Substitutions in a minibinder against a bacterial DUF2202 domain-containing protein

The starting design is a 64-residue minibinder that lays its second and third helices against a mostly helical face of a bacterial DUF2202 domain-containing protein. Every structure and binding outcome here comes from computation, and none from experiment.

Target sequence: MTLEEALSAALDDEYRARATYRAVLSAFGDVRPFVNIVESEERHIQALRRLCERYGVRVPADPWPARVSAPDSLEAACRAAVEAERENGVLYEKLMDAAGDRADVEETFRRLLTASQENHLPAFERALARERGRTAVGERERGGRRQQRRHRGGRPGVTG

Starting design: QAGGYTPEEQDEIIAAAERAASPEQRRLVRHLRRARREGDPEWFADVFREFLLDIQLDEAERER

On binder helix 2, Arg27 pairs with target Glu39, and His31 rests on target Val35 and Asn36. Binder Glu38, Asp40 and Trp43 gather around target Arg32. Helix 3 offers acidic side chains to target Arg43, Arg50 and Arg126, and sets Leu53 and Leu57 against the target helix bearing Arg111, Leu112 and Ala115. Each variant is built on and compared with the incumbent, the best design so far.

Taken together, H31R and E42Y appear to disfavor predicted binding strongly. In the incumbent, His31 hydrogen-bonds to the backbone of target Val35, and Glu42 forms a salt bridge with target Arg126. The variant cannot be placed reliably on the target. Adding a positive charge and removing a negative one may suit this arginine-rich face poorly, but neither substitution can be singled out.

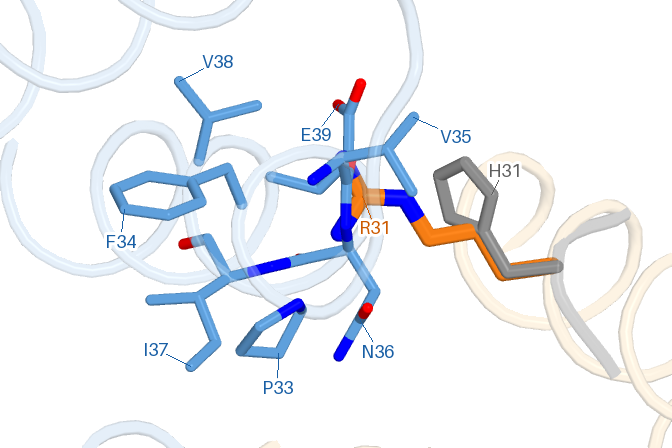
H31R, overlaid on the earlier design's pose near target Val35, Asn36 and Glu39, with the old side chain gray, the new one orange and target residues blue. Here and below, any dashes link polar atoms that lie close in one sampled model; the text goes by what most predictions agree on, which may be fewer bonds.

Scoring R34Q suggests poorer predicted binding. Binder Arg34 reaches from helix 2 to the backbone of Asp30 in a target loop, whereas the shorter glutamine loses that hydrogen bond and only grazes target Arg32. Binder Trp43 gains contact with target Pro33 but loses its hydrogen bond to Asn36, so the arginine may help seat the whole patch.

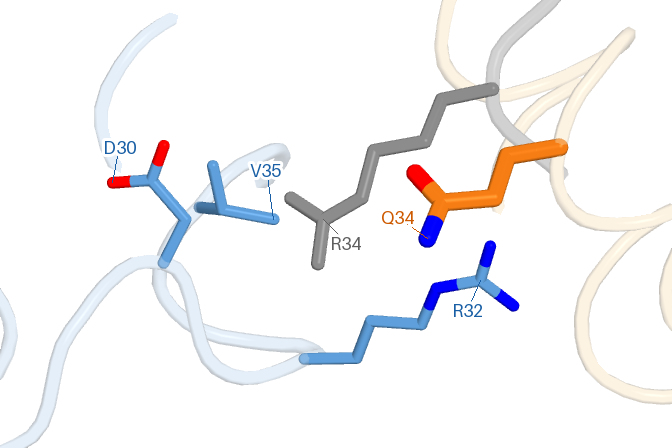
R34Q beside target Asp30, Arg32 and Val35.

Modelled binding after W43L and L57Q is far worse than the incumbent's. Binder Trp43 normally covers target Arg32 and Asn36, while Leu57 lies against target Arg111 and Leu112. No dependable arrangement emerges for the variant. Losing nonpolar surface at separate points on helix 3 is a plausible cause, though each substitution's share is unknown.

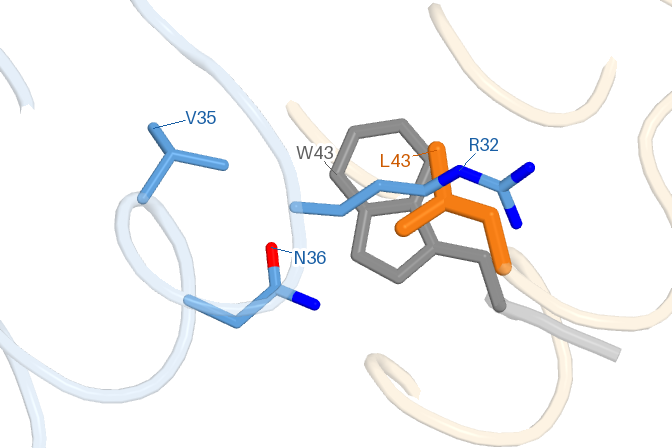
W43L with target Arg32, Val35 and Asn36.

Note: E63R is expected to leave the complex about as stable as before. Binder Glu63, at the end of helix 3, has no consistent partner. The arginine approaches the like charge of target Arg111, while binder Ala60 gains contact with target Glu107. These effects may cancel, and the starting design remains the incumbent.

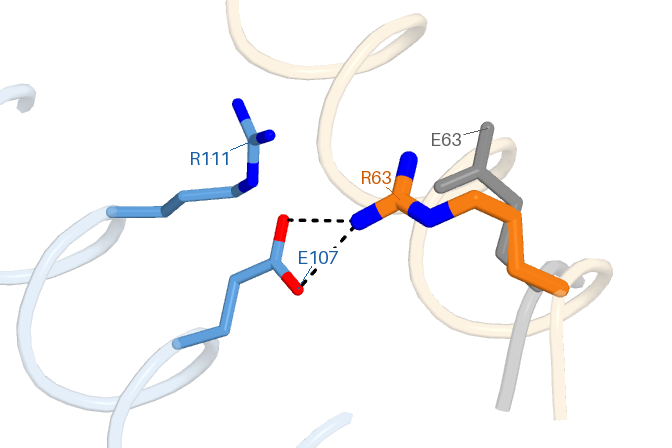
E63R near target Glu107 and Arg111.

With L53Y, the modelled complex holds at about the same strength. The tyrosine keeps the leucine's contact with target Ala115, leans on Arg111, and hydrogen-bonds to the target backbone at Arg111 and Leu112. The site evidently has room for a ring, but the contacts do not explain why it brings no gain. Leu53 stays.

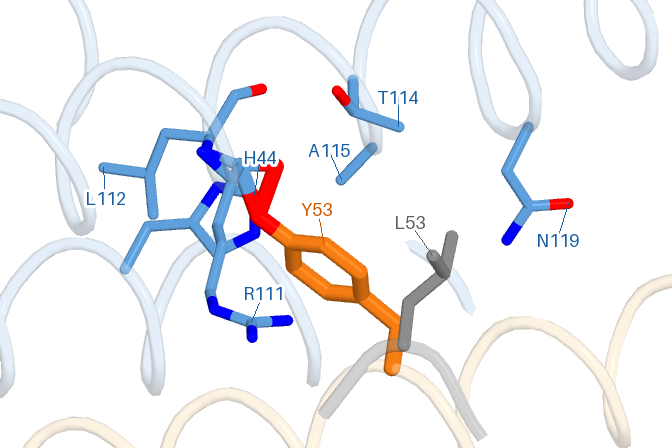
L53Y among target residues including Arg111, Leu112 and Ala115.

Taken on its own, E38W appears to disfavor computed binding heavily. Binder Glu38 forms a salt bridge from helix 2 to target Arg32, and with tryptophan there the binder finds no convincing placement. The lost charge, the added bulk or both could be responsible.

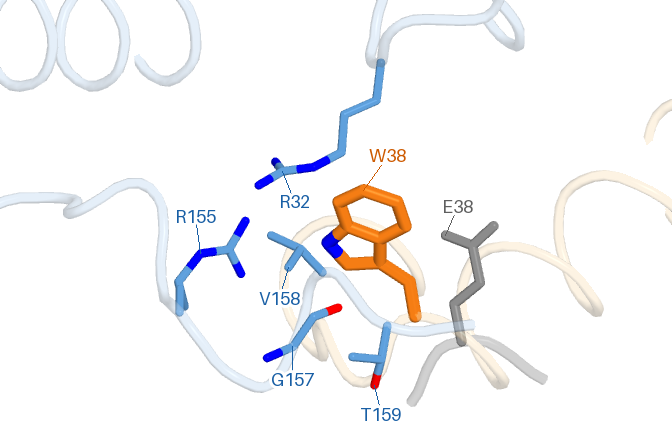
E38W with target Arg32, Arg155, Gly157, Val158 and Thr159.

Scoring H31Y suggests better predicted binding. The tyrosine sits on target Val35 and Asn36 as the histidine does, but without the hydrogen bond to the Val35 backbone. A larger aromatic face probably covers this patch well enough to outweigh that loss. This variant becomes the incumbent.

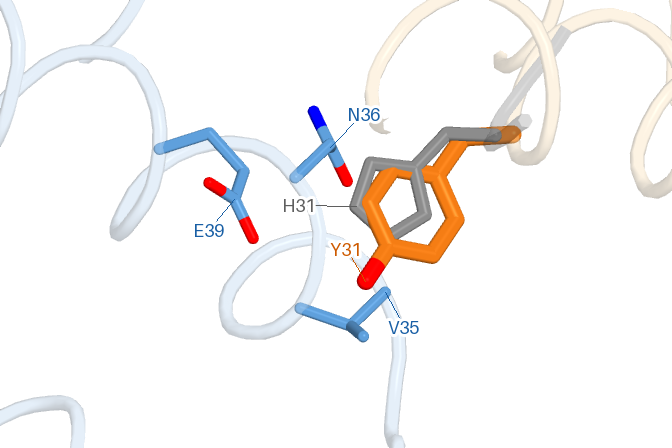
H31Y against target Val35, Asn36 and Glu39.

Predicted binding after R27A and R34W falls far below the incumbent's. Alanine cannot keep binder Arg27's salt bridge to target Glu39, and tryptophan replaces the arginine that reaches the backbone of target Asp30. The variant's position on the target is uncertain, so neither its new contacts nor the cost of each substitution can be established.

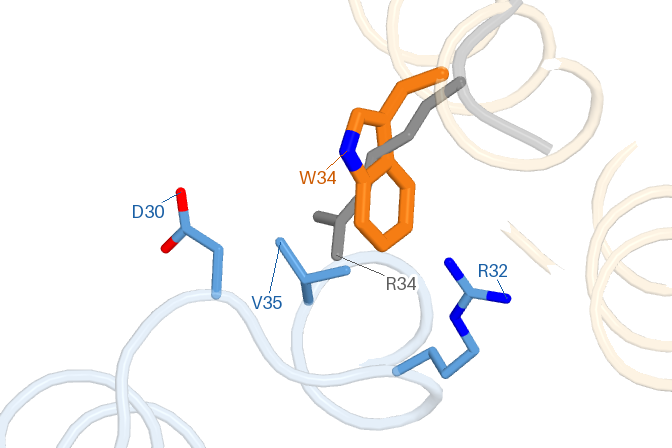
R34W, overlaid on the earlier design's pose, near target Asp30, Arg32 and Val35.

Note: D40Y is expected to weaken the complex greatly. In the binder loop between helices 2 and 3, tyrosine still touches target Arg32 but cannot replace the aspartate's salt bridge. The binder shifts, and its Glu38 also loses its bridge to Arg32. Alongside E38W, this suggests that Arg32 needs acidic partners and that contact alone is insufficient.

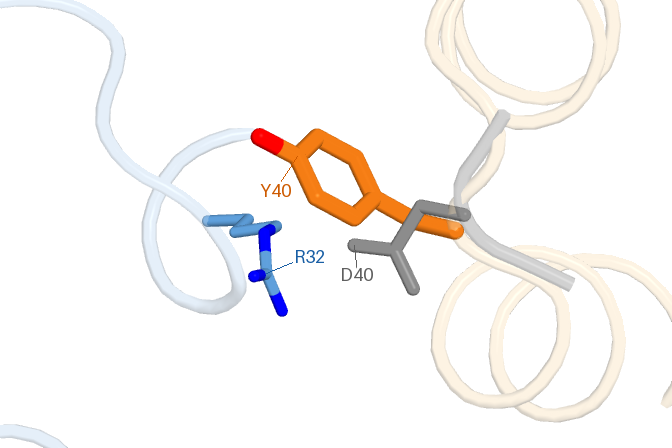
D40Y next to target Arg32.

Owing to Y31Q, the modelled complex weakens sharply. Glutamine recovers the hydrogen bond to the backbone of target Val35 and still touches Asn36, but no longer packs against Val35. Binder Trp43 also leaves Val35, and binder Arg34 releases target Asp30. With histidine and tyrosine both faring better, ring packing seems to matter more here than the hydrogen bond.

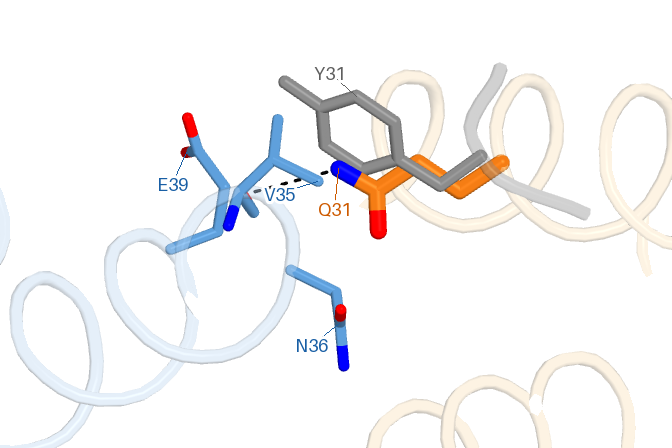
Y31Q beside target Val35, Asn36 and Glu39.

By itself, L57K appears to disfavor predicted binding. The lysine keeps contact with target Arg111 but gives up Leu112, and binder Gln56 loses its hydrogen bond to Arg111. A positive side chain is probably a poor match for a nonpolar spot bordered by target arginines.

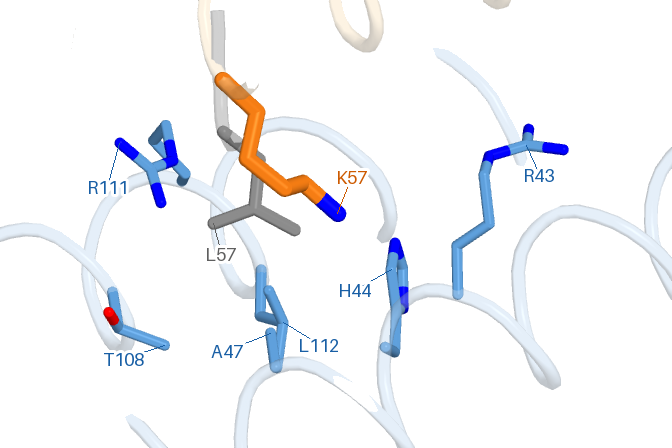
L57K among target residues including Arg43, Arg111 and Leu112.

Scoring V47Y suggests much poorer computed binding. Binder Val47, on helix 3, fits against target Asn36, which binder Tyr31 and Trp43 also touch. The variant yields no trustworthy bound arrangement, perhaps because a tyrosine overcrowds this shared space.

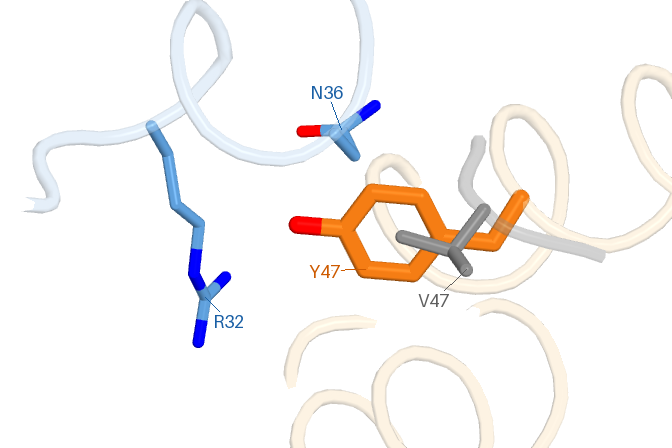
V47Y with target Arg32 and Asn36.

Predicted binding after R64W is better than the incumbent's. At the binder's C-terminus, both side chains lie against target Arg54 and Asp104, but tryptophan offers a broad ring and brings no positive charge to Arg54, which may explain the gain. Binder Glu61 also trades a salt bridge with target Arg54 for one with Arg43, which binder Leu57 now touches. Trp64 joins Tyr31 in the incumbent.

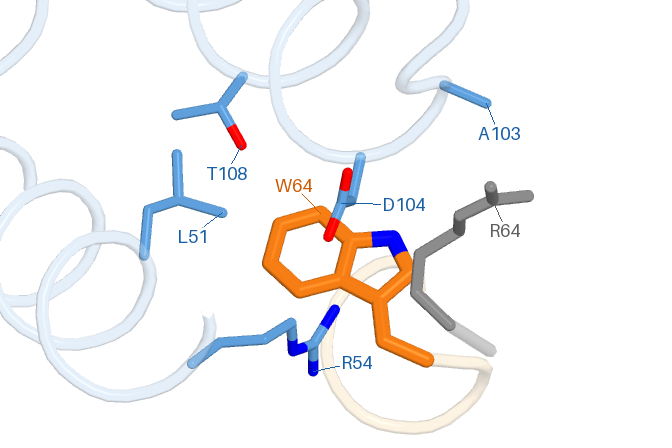
R64W near target Leu51, Arg54, Ala103, Asp104 and Thr108.

Note: R27S is expected to weaken the complex. Serine hydrogen-bonds to target Glu39, as binder Tyr31 now does too, but the arginine's salt bridge and packing are gone. Binder Leu57 and Asp58 also lose their hold on target Arg43. Neutral hydrogen bonds seem an incomplete replacement for a long, charged partner to Glu39.

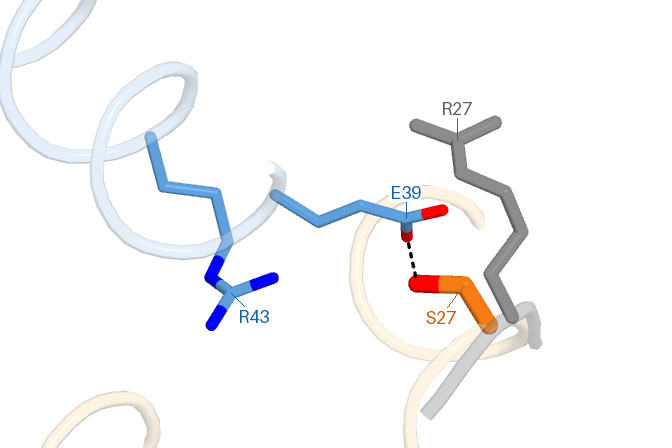
R27S with target Glu39 and Arg43.

Owing to D40E and D46T together, the computed complex weakens greatly. Binder Glu40 preserves the salt bridge to target Arg32. Binder Thr46 gains contact with target Ala123 but has only a hydrogen bond to Arg126, where the aspartate makes a salt bridge, and binder Trp43 slips off target Val35. Either the lost charge or the longer loop side chain could be costly, and this variant does not separate them.

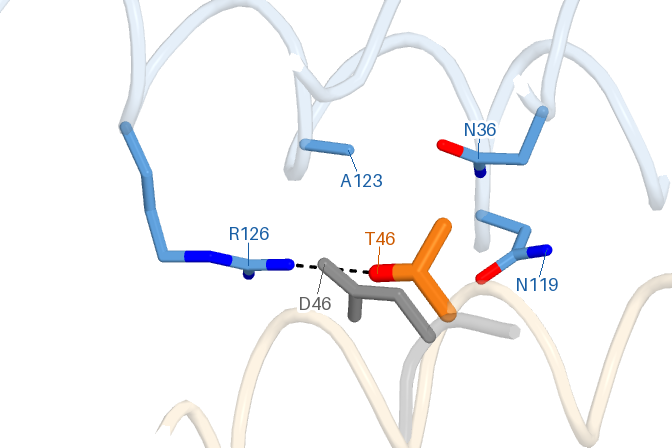
D46T beside target Asn36, Asn119, Ala123 and Arg126.

Taken as a pair, R27S and W64R appear to disfavor predicted binding strongly. Ser27 again makes only a hydrogen bond to target Glu39. The restored Arg64 finds no lasting contact, whereas the tryptophan rests on target Arg54 and Asp104. The drop is larger than with R27S alone, which supports a contribution from Trp64.

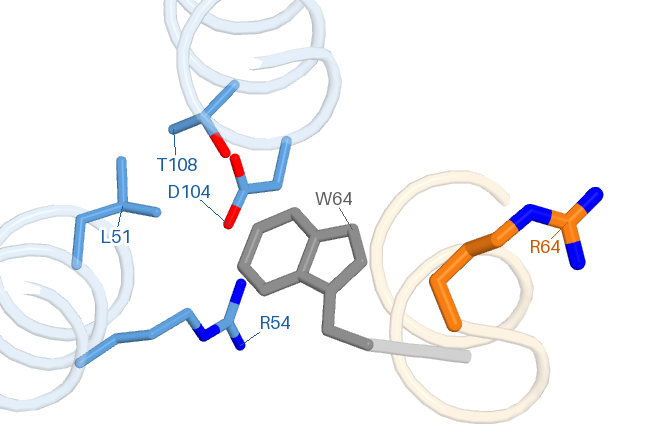
W64R near target Leu51, Arg54, Asp104 and Thr108.

Scoring R49L with E63R suggests better predicted binding. Binder Arg49 hydrogen-bonds to target Asn119 but sits near the like charge of Arg126, while leucine packs against Asn119 without that repulsion. Binder Arg63 forms a salt bridge with target Glu107, though it lies close to Arg111. E63R alone makes little difference in the starting design, which hints at a role for Leu49, but it lacks the Glu107 bridge there, so the credit stays with the pair. Both are carried forward.

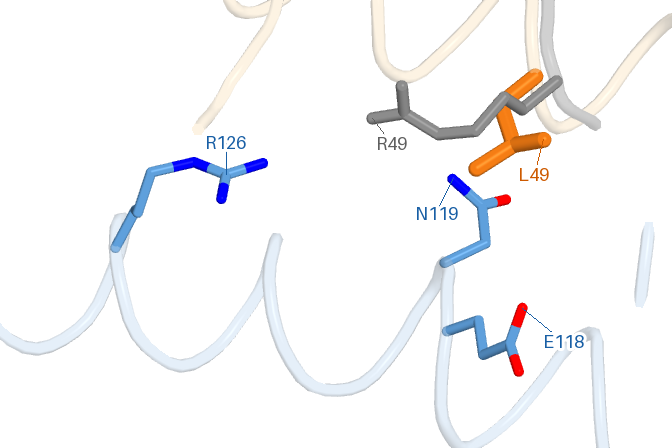
R49L with target Glu118, Asn119 and Arg126.

The best design overall carries H31Y, R49L, E63R and R64W. It is predicted to bind far better than the starting design, and its interface is modelled with confidence.

Final design: QAGGYTPEEQDEIIAAAERAASPEQRRLVRYLRRARREGDPEWFADVFLEFLLDIQLDEAERRW

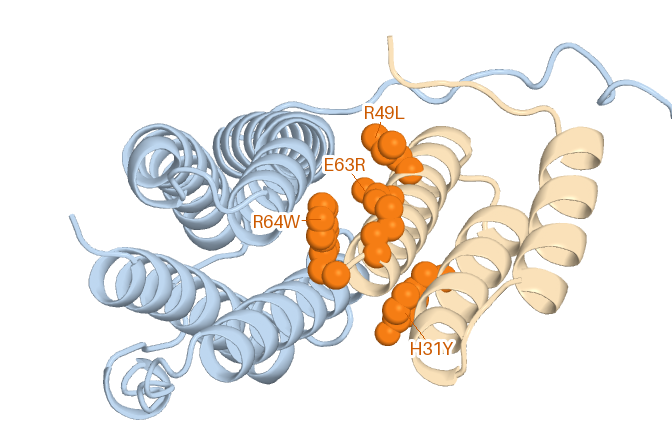
The whole final complex, with the target pale blue, the binder pale orange and the side chains that differ from the start as orange spheres.

The predictions favor a binder that meets this target's arginines with acids: Glu38 and Asp40 for target Arg32, Glu42 and Asp46 for target Arg126, and Asp54, Asp58 and Glu61 for the target's Arg43 and Arg50 patch. Single substitutions support positions 38 and 40, while the others rest on contacts or paired changes. Binder arginine is favored at 27, opposite target Glu39, and at 34, reaching the backbone of target Asp30.

For packing, the predictions favor aromatic rings at binder position 31, over target Val35 and Asn36, and at 64, near target Asp104, with a compact residue at 47 and a nonpolar one at 57. Trp43 is well placed, though never tested alone, position 53 accepts leucine or tyrosine, and Leu49 with Arg63 is favored as a pair. The changes to avoid are replacing the acids around target Arg32 with aromatics, adding bulk at 47, putting a positive charge at 57, and trading ring packing or a salt bridge for a neutral hydrogen bond.